Side-chain preferences of a minibinder against a DUF3757 protein

The binder covered a surface of beta strands, neighbouring loops and part of a helix on a DUF3757 domain-containing protein from Alphaproteobacteria. All structures and binding outcomes described here were computed by a predictive model, and none was measured experimentally.

Target sequence: MKKLAILSVFCLWPIAAFAGGNTSTYTKFDLDRCRQVEPGDEYVYGGTWACKGIKGYDIIISNADDRDLVGFGSIADDQCSRHKTFGRFNTALSPVEWRMKGGKPIAAIERWRVTTDDEGGSVTWLVVSALRPNESCHVHFVAGSYPNANEAARRAADDLAEDFDCETDVPTVDSKVGPPPINMDACKDVARE

Starting 63-residue minibinder: MDDEQREGLDYLDRHGLRAAFAAYYREQRRRDGLPDQDPDRDDPSTYQYYYSFIDMLLAERRQ

Modelled complex:
């Protein structure tokens, strides 16, 4: 009498490598090497440029009254983030840090230098933007003085960017020095014209 | 190494800060799970660590 013992071991392995998380890639930009989409005027408008970014996302920079306005995507779209800037003179710094999940960019992290009331003083802010096919919007702000600021910005990108509702959600902040001096309204409440 | 990266490192060197930045840079890359690397290597990610190092120094002076 032959006994056949079939032992089925059902093993569901969580793949820890997928839990290893997102990565960053970086794009340097220099306005002198970008395509100027619109020249400046005789007043405060400094122009608009489209700089090459990562696949599917140009870096779109306008300048008005010594303040940079930055969007990510196509110049043909009118991104919400292009209508917000700091209330003080500022400069968008190179590079852009792209937060990558499964080979796709889910967020852009952009550092601004922002002038202060101090004599010739400045601070930086890390600005996390969610990326959509026809939109980019601010999700989170990290003061440059915040402990481990780069790590905090990446964490916010990973945790918040994909589920952020650009139209209705309000950005969050990591800062020990007060709020960023920028419009933090949800995009439905941002004037785009 | 591009010219902007060289200028940033030369600025730190003139202020006696290049070795401190190199130590900061390597520790921050370790925390980020990145391979060890010399800050002289041509890598755009170095700018993020450079700016954060400067921010840290400025914050310490504002106490």
């Amino acid at each position: 009498m032959k006994k056949l013992a079939i032992l089925s071991v059902f093993c569901l392995w969580p793949i820890a490598a997928f839990a290893g998380g997102n990565t960053s890639t970086y794009t340097k930009f220099d306005l002198d090497r970008c395509r100027q989409v619109e020249p400046g005027d005789e007043y405060v408008y400094g122009g608009t440029w489209a700089c090459k970014g990562i696949k599917g996302y140009d870096i779109i920079i306008s300048n008005a009254d010594d303040r940079d306005l930055v969007g990510f995507g196509s110049i043909a779209d009118d991104q919400c983030s292009r209508h917000k800037t700091f209330g003080r003179f500022n400069t968008a710094l190179s590079p852009v840090e792209w937060r990558m999940k499964g080979g796709k960019p889910i967020a852009a992290i952009e550092r601004w230098r922002v002038t202060t009331d101090d004599e010739g003083g400045s601070v930086t802010w890390l600005v996390v933007s969610a990326l959509r096919p026809n939109e980019s919007c601010h999700v989170h702000f990290v003061a440059g003085s915040y402990p481990n600021a780069n790590e905090a910005a990446r964490r916010a990108a990973d945790d918040l960017a994909e589920d952020f509702d650009c139209e209705t959600d309000v950005p969050t902040v990591d800062s020990k020095v007060g709020p960023p001096p920028i419009n933090m309204d949800a995009c439905k409440d941002v004037a785009r014209e | 190494m591009d010219d902007e990266q060289r200028e940033g490192l030369d600025y730190l060197d003139r202020h006696g800060l290049r070795a401190a930045f190199a130590a900061y840079y390597r520790e921050q890359r370790r925390r980020d799970g990145l391979p060890d690397q010399d800050p002289d290597r041509d890598d755009p990610s170095t700018y993020q660590y450079y700016y954060s190092f400067i921010d840290m120094l400025l914050a310490e002076r504002r106490q």

Each round edited the parent sequence, meaning the best design so far, and was judged against it. All edits refer to binder residues.

The first round, D32T with Y49W, was strongly disfavored by the calculation. In helix 2, D32 had formed a salt bridge with target R154, which Y49 in helix 3 also grazed. The variant could not be placed reliably, perhaps because of the lost charge or the larger ring.

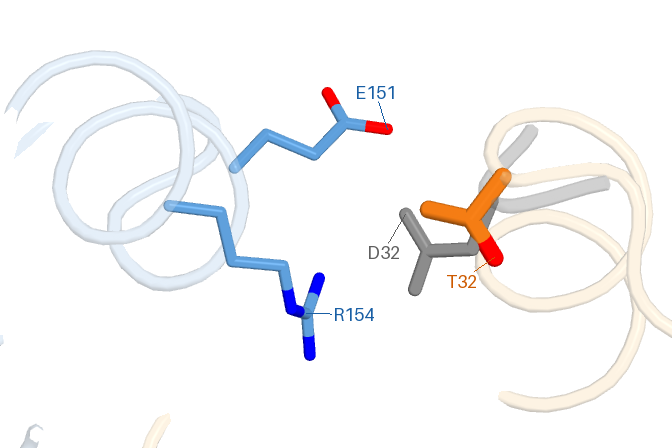
D32T near target E151 and R154, with the old side chain gray, the new one orange and target residues blue. Only one of the repeated predictions is pictured each time, with dashes for its possible hydrogen bonds; the discussion ignores those that don't recur across predictions.

Round two combined Q28T, D55Q and R62N and was heavily disfavored. In helix 3, D55 had paired with target R111 and R62 with target D118, while Q28 in helix 2 only brushed the surface. Neutral amides cannot form salt bridges, which may explain why no dependable binding arrangement emerged.

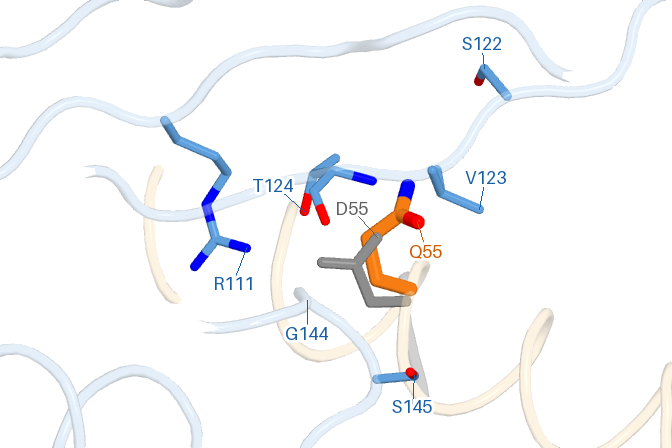
D55Q, laid onto the earlier pose, near target R111, T124 and G144.

The calculation strongly disfavored Y51F, A59G and R62V in round three. F51 still lay against target L93 and R111 but lacked the hydroxyl that had bonded to the target's S94 backbone. V62 lost the salt bridge to target D118, and glycine may have destabilized helix 3.

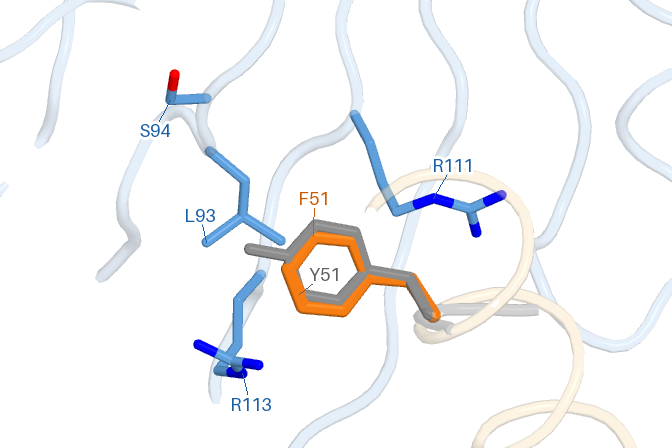
Y51F beside target L93, S94 and R111.

In round four, D10E, D32E, Y47Q and Q48F were favored and entered the parent sequence. In helix 3, Q48 had hydrogen-bonded to target E97 and R111, whereas F48 rested against target Y26, P95, E97 and N150, a patch whose rings plausibly suited a phenyl group. Q47 retained contact with target P95, the longer E32 reached target Y26 as well as R154, and E10 stayed off the interface. No single edit could be credited.

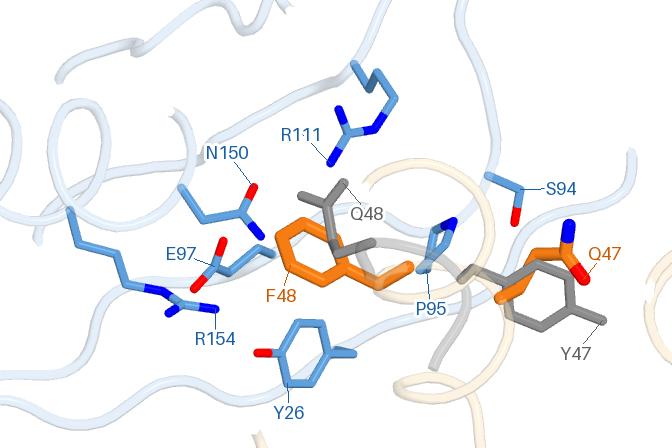
Q48F and Y47Q near target Y26, P95, E97 and N150.

Round five brought R18Y, E32A and Y50A, which the calculation favored, and all were carried forward. A32 gave up the bonds to target Y26 and R154, so an acid was not essential there. Positions 18 and 50 had no lasting target contact. F48 now reached target L126 and bonded through its backbone to target R111, but the contacts did not clearly explain the gain.

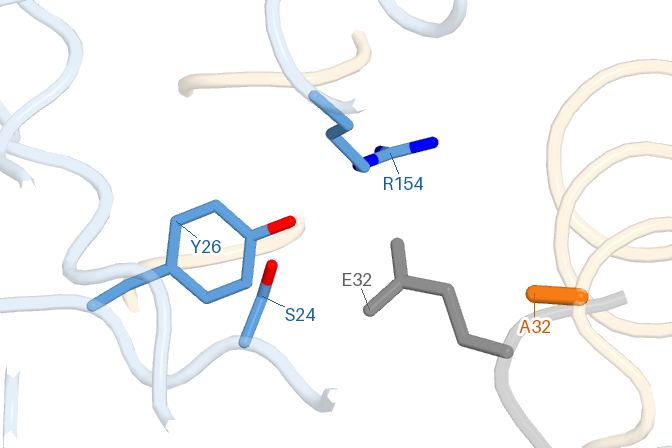
E32A near target S24, Y26 and R154.

Q28H and F48H, in round six, were disfavored by a wide margin. Position 28 grazed target E151 before and after. H48 added hydrogen bonds to target E97, R111 and N150 but left target L126, and binder R31 lost its salt bridge to target E151. The new bonds may not have repaid the cost of burying a polar ring.

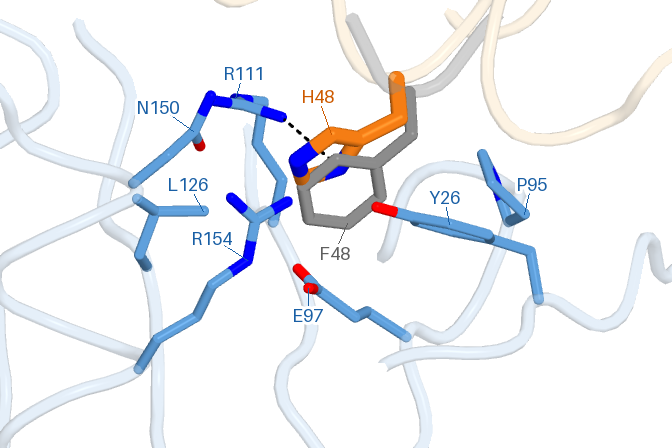
F48H among target Y26, P95, E97 and R111.

Round seven paired E7D with A59E and was strongly disfavored. Position 7 in helix 1 stayed clear of the target, and position 59 in helix 3 still touched target S145. Charge may have been unwelcome at that close contact, although binder R31 also lost its bridge to target E151.

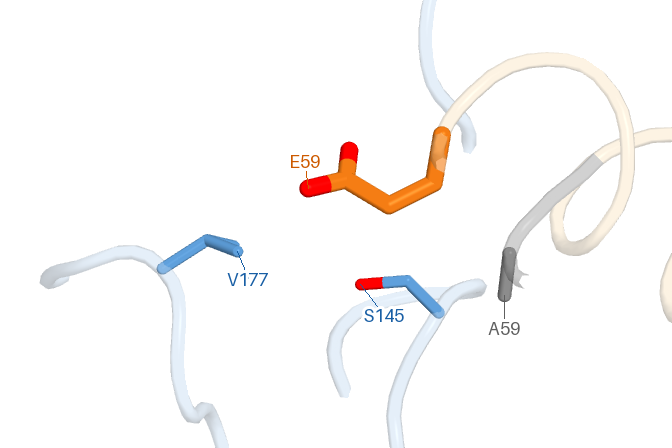
A59E near target S145 and V177.

The calculation sharply disfavored P44L with F48M in round eight. L44 preserved the contacts of helix 3 with target Y26, K28 and P95, but M48 no longer lay against target Y26, E97 or L126. A flexible chain seemed a poor substitute for a flat ring, though neither edit was tested alone.

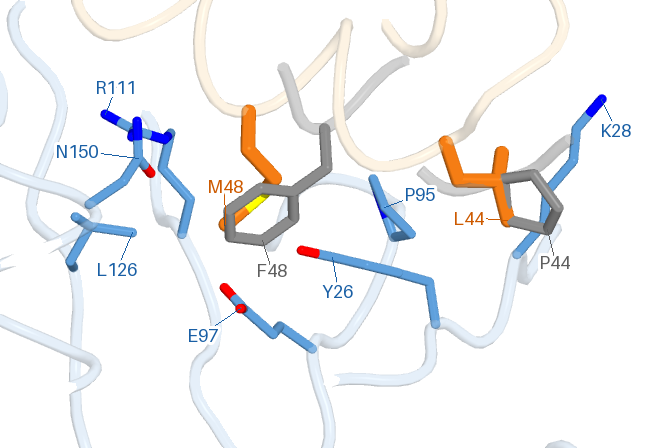
F48M and P44L near target Y26, K28 and P95.

In round nine, E4Y, R31L, P44M and F48Q were heavily disfavored. The binder shifted, with Y4 reaching target L93 and M44 keeping proline's partners. Q48 lacked the ring's packing, L31 could not pair with target E151, and binder D55 lost its bridge to target R111. Any of these losses could have contributed.

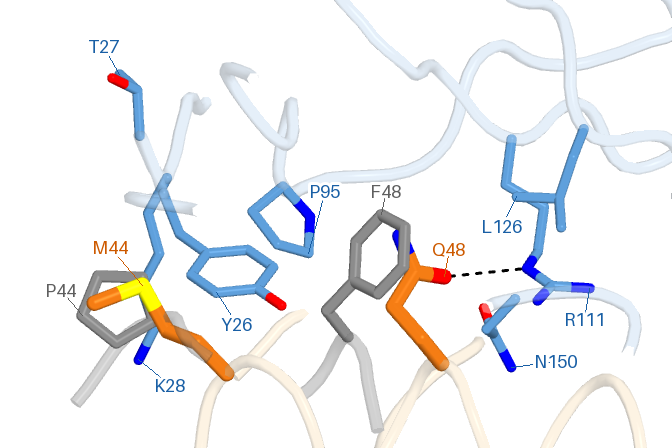
F48Q and P44M near target Y26, P95 and R111.

Q5T and R41E followed in round ten and were favored, giving a new parent sequence. In helix 1, T5 hydrogen-bonded to target K28 where glutamine had found no partner, while loop position 41 remained out of contact. The binder moved, and its D2, Y24 and Q28 gained polar contacts with target K28, N150 and R154, respectively. This repositioning may have supplied the benefit.

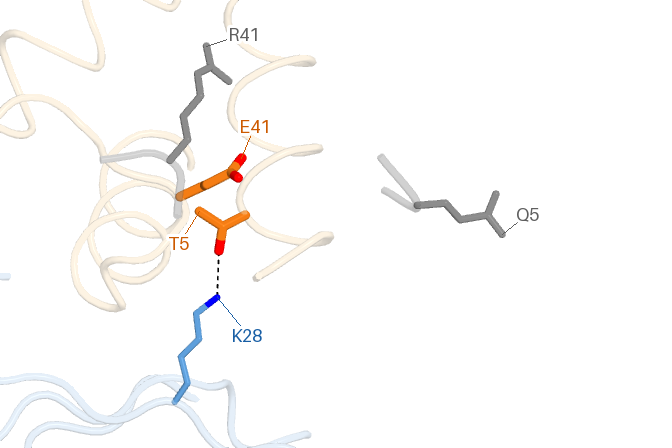
Q5T and R41E with target K28, the old binder laid onto the new pose.

Round eleven, L58A with E60L, was neither favored nor disfavored, and the parent sequence was kept. Consistent with this, neither helix 3 position engaged the target before or after.

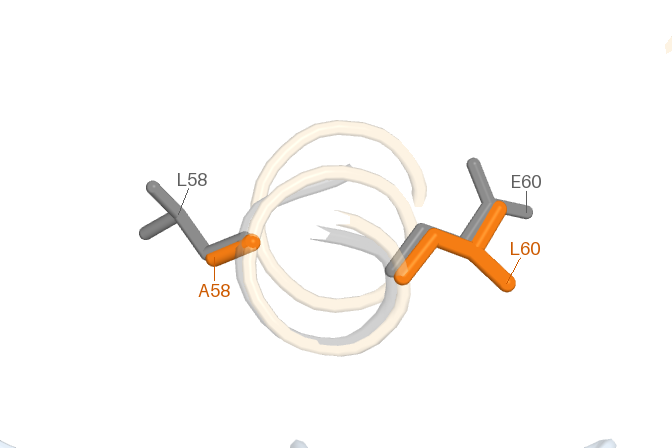
E60L and L58A, with no target residue close enough to draw.

The calculation favored P39V with E60L in round twelve, and both were retained. Neither loop position 39 nor position 60 touched the target, so any effect was presumably indirect. Binder E4 gained a salt bridge to target R113 and binder Q28 engaged target N150, while binder D2 lost its bridge to target K28.

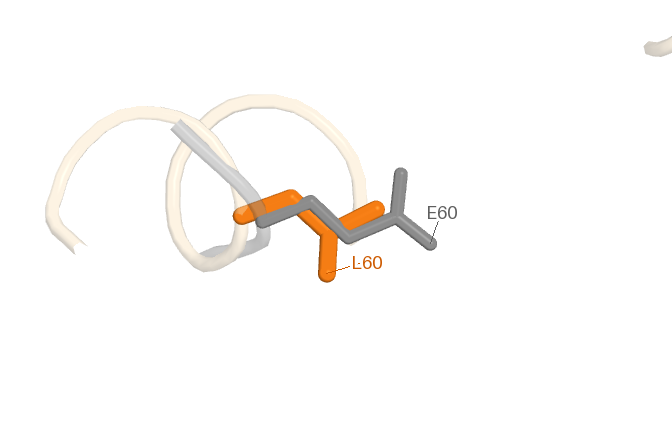
E60L, with no target residue near enough to show.

Round thirteen introduced Q28H and S52N and was strongly disfavored. Q28 had hydrogen-bonded to target N150, E151 and R154, whereas histidine only skimmed the surface. In helix 3, N52 kept serine's bond to target N150 but lost that to target R111. These polar contacts probably depended on side-chain length and shape.

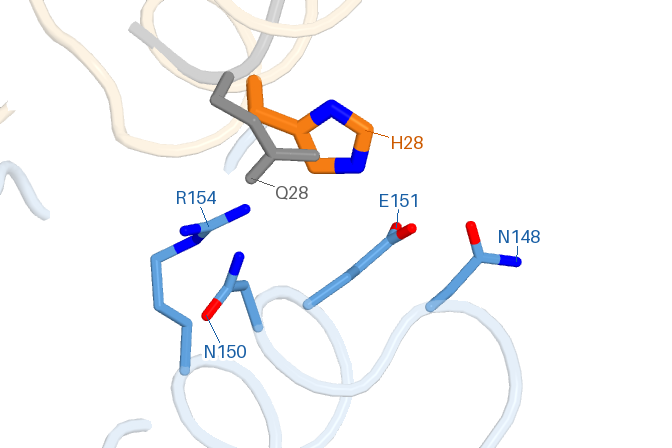
Q28H near target N150, E151 and R154.

A32V and D55K, in round fourteen, were disfavored by a large margin. By then A32 lay against target R154, its backbone bonded to target S24 and R99, perhaps leaving little room for a branched side chain. Lysine put a positive charge where D55 had paired with target R111, making repulsion likely. The model found no trustworthy placement.

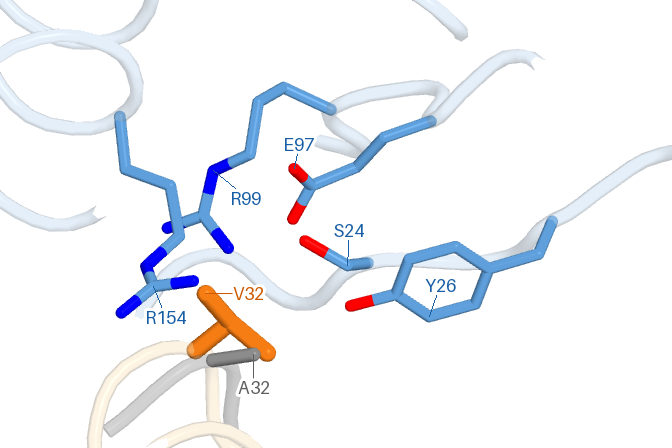
A32V, laid onto the earlier pose, near target S24, R99 and R154.

In round fifteen, the calculation disfavored G33N with D55A. Loop residue N33 gained hydrogen bonds to target G21, N22 and T23, a stretch glycine had hardly reached. A55 touched target G144 but surrendered the bonds to target R111 and T124, a loss that apparently outweighed the gains.

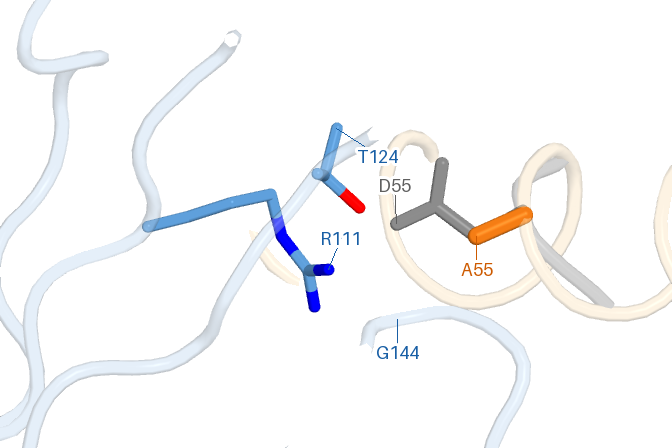
D55A near target R111, T124 and G144.

Round sixteen combined R31Y, L34F, E41Q and Q47K and was strongly disfavored. Y31 still touched target E151 but could not form the salt bridge, F34 in the loop lost target Y26, and K47 lost target P95. Position 41 stayed out of contact. The binder also shifted, breaking the bonds from its Y24 and Q28 to target N150, so the cause may have been shared.

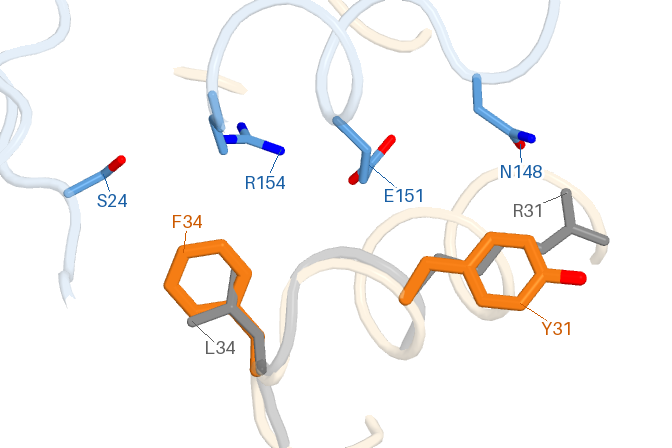
R31Y and L34F near target S24, N148 and E151, the old binder laid onto the new pose.

The best design came from round twelve. It was strongly favored over the start, had a confidently predicted interface, and carried Q5T, D10E, R18Y, D32A, P39V, R41E, Y47Q, Q48F, Y50A and E60L.

Final sequence: MDDETREGLEYLDRHGLYAAFAAYYREQRRRAGLPDQDVDEDDPSTQFYAYSFIDMLLALRRQ

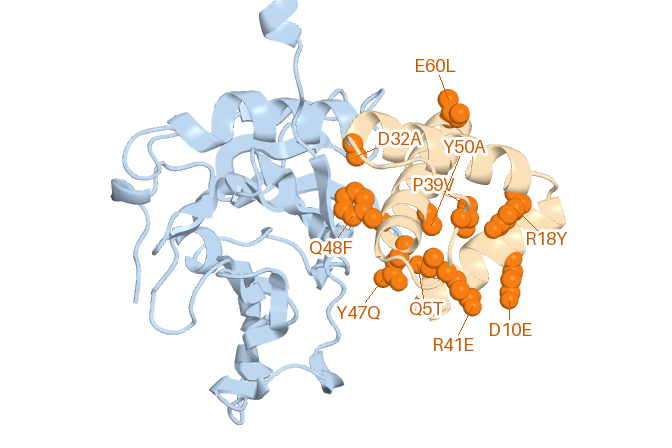
The final complex, with the target pale blue, the binder pale orange and side chains differing from the start as orange spheres.

Because edits always came in groups, the preferences at single positions remained inferences. The predictions favored an interface carried by helix 3, with phenylalanine at binder position 48 against target Y26 and P95, proline at 44, and tyrosines at 49 and 51. Beside these, they favored aspartate at 55 for target R111 and T124, a small hydroxyl at 52 for target R111 and N150, and alanine at 59. In helix 2, glutamine at 28 and arginine at 31 suited the polar target helix bearing N150, E151 and R154, while alanine at 32 allowed a close backbone approach. The predictions argued against polar or flexible replacements at binder position 48, a neutral or positive residue at 55, histidine at 28, loss of charge at 31, beta-branching at 32 and an acid at 59.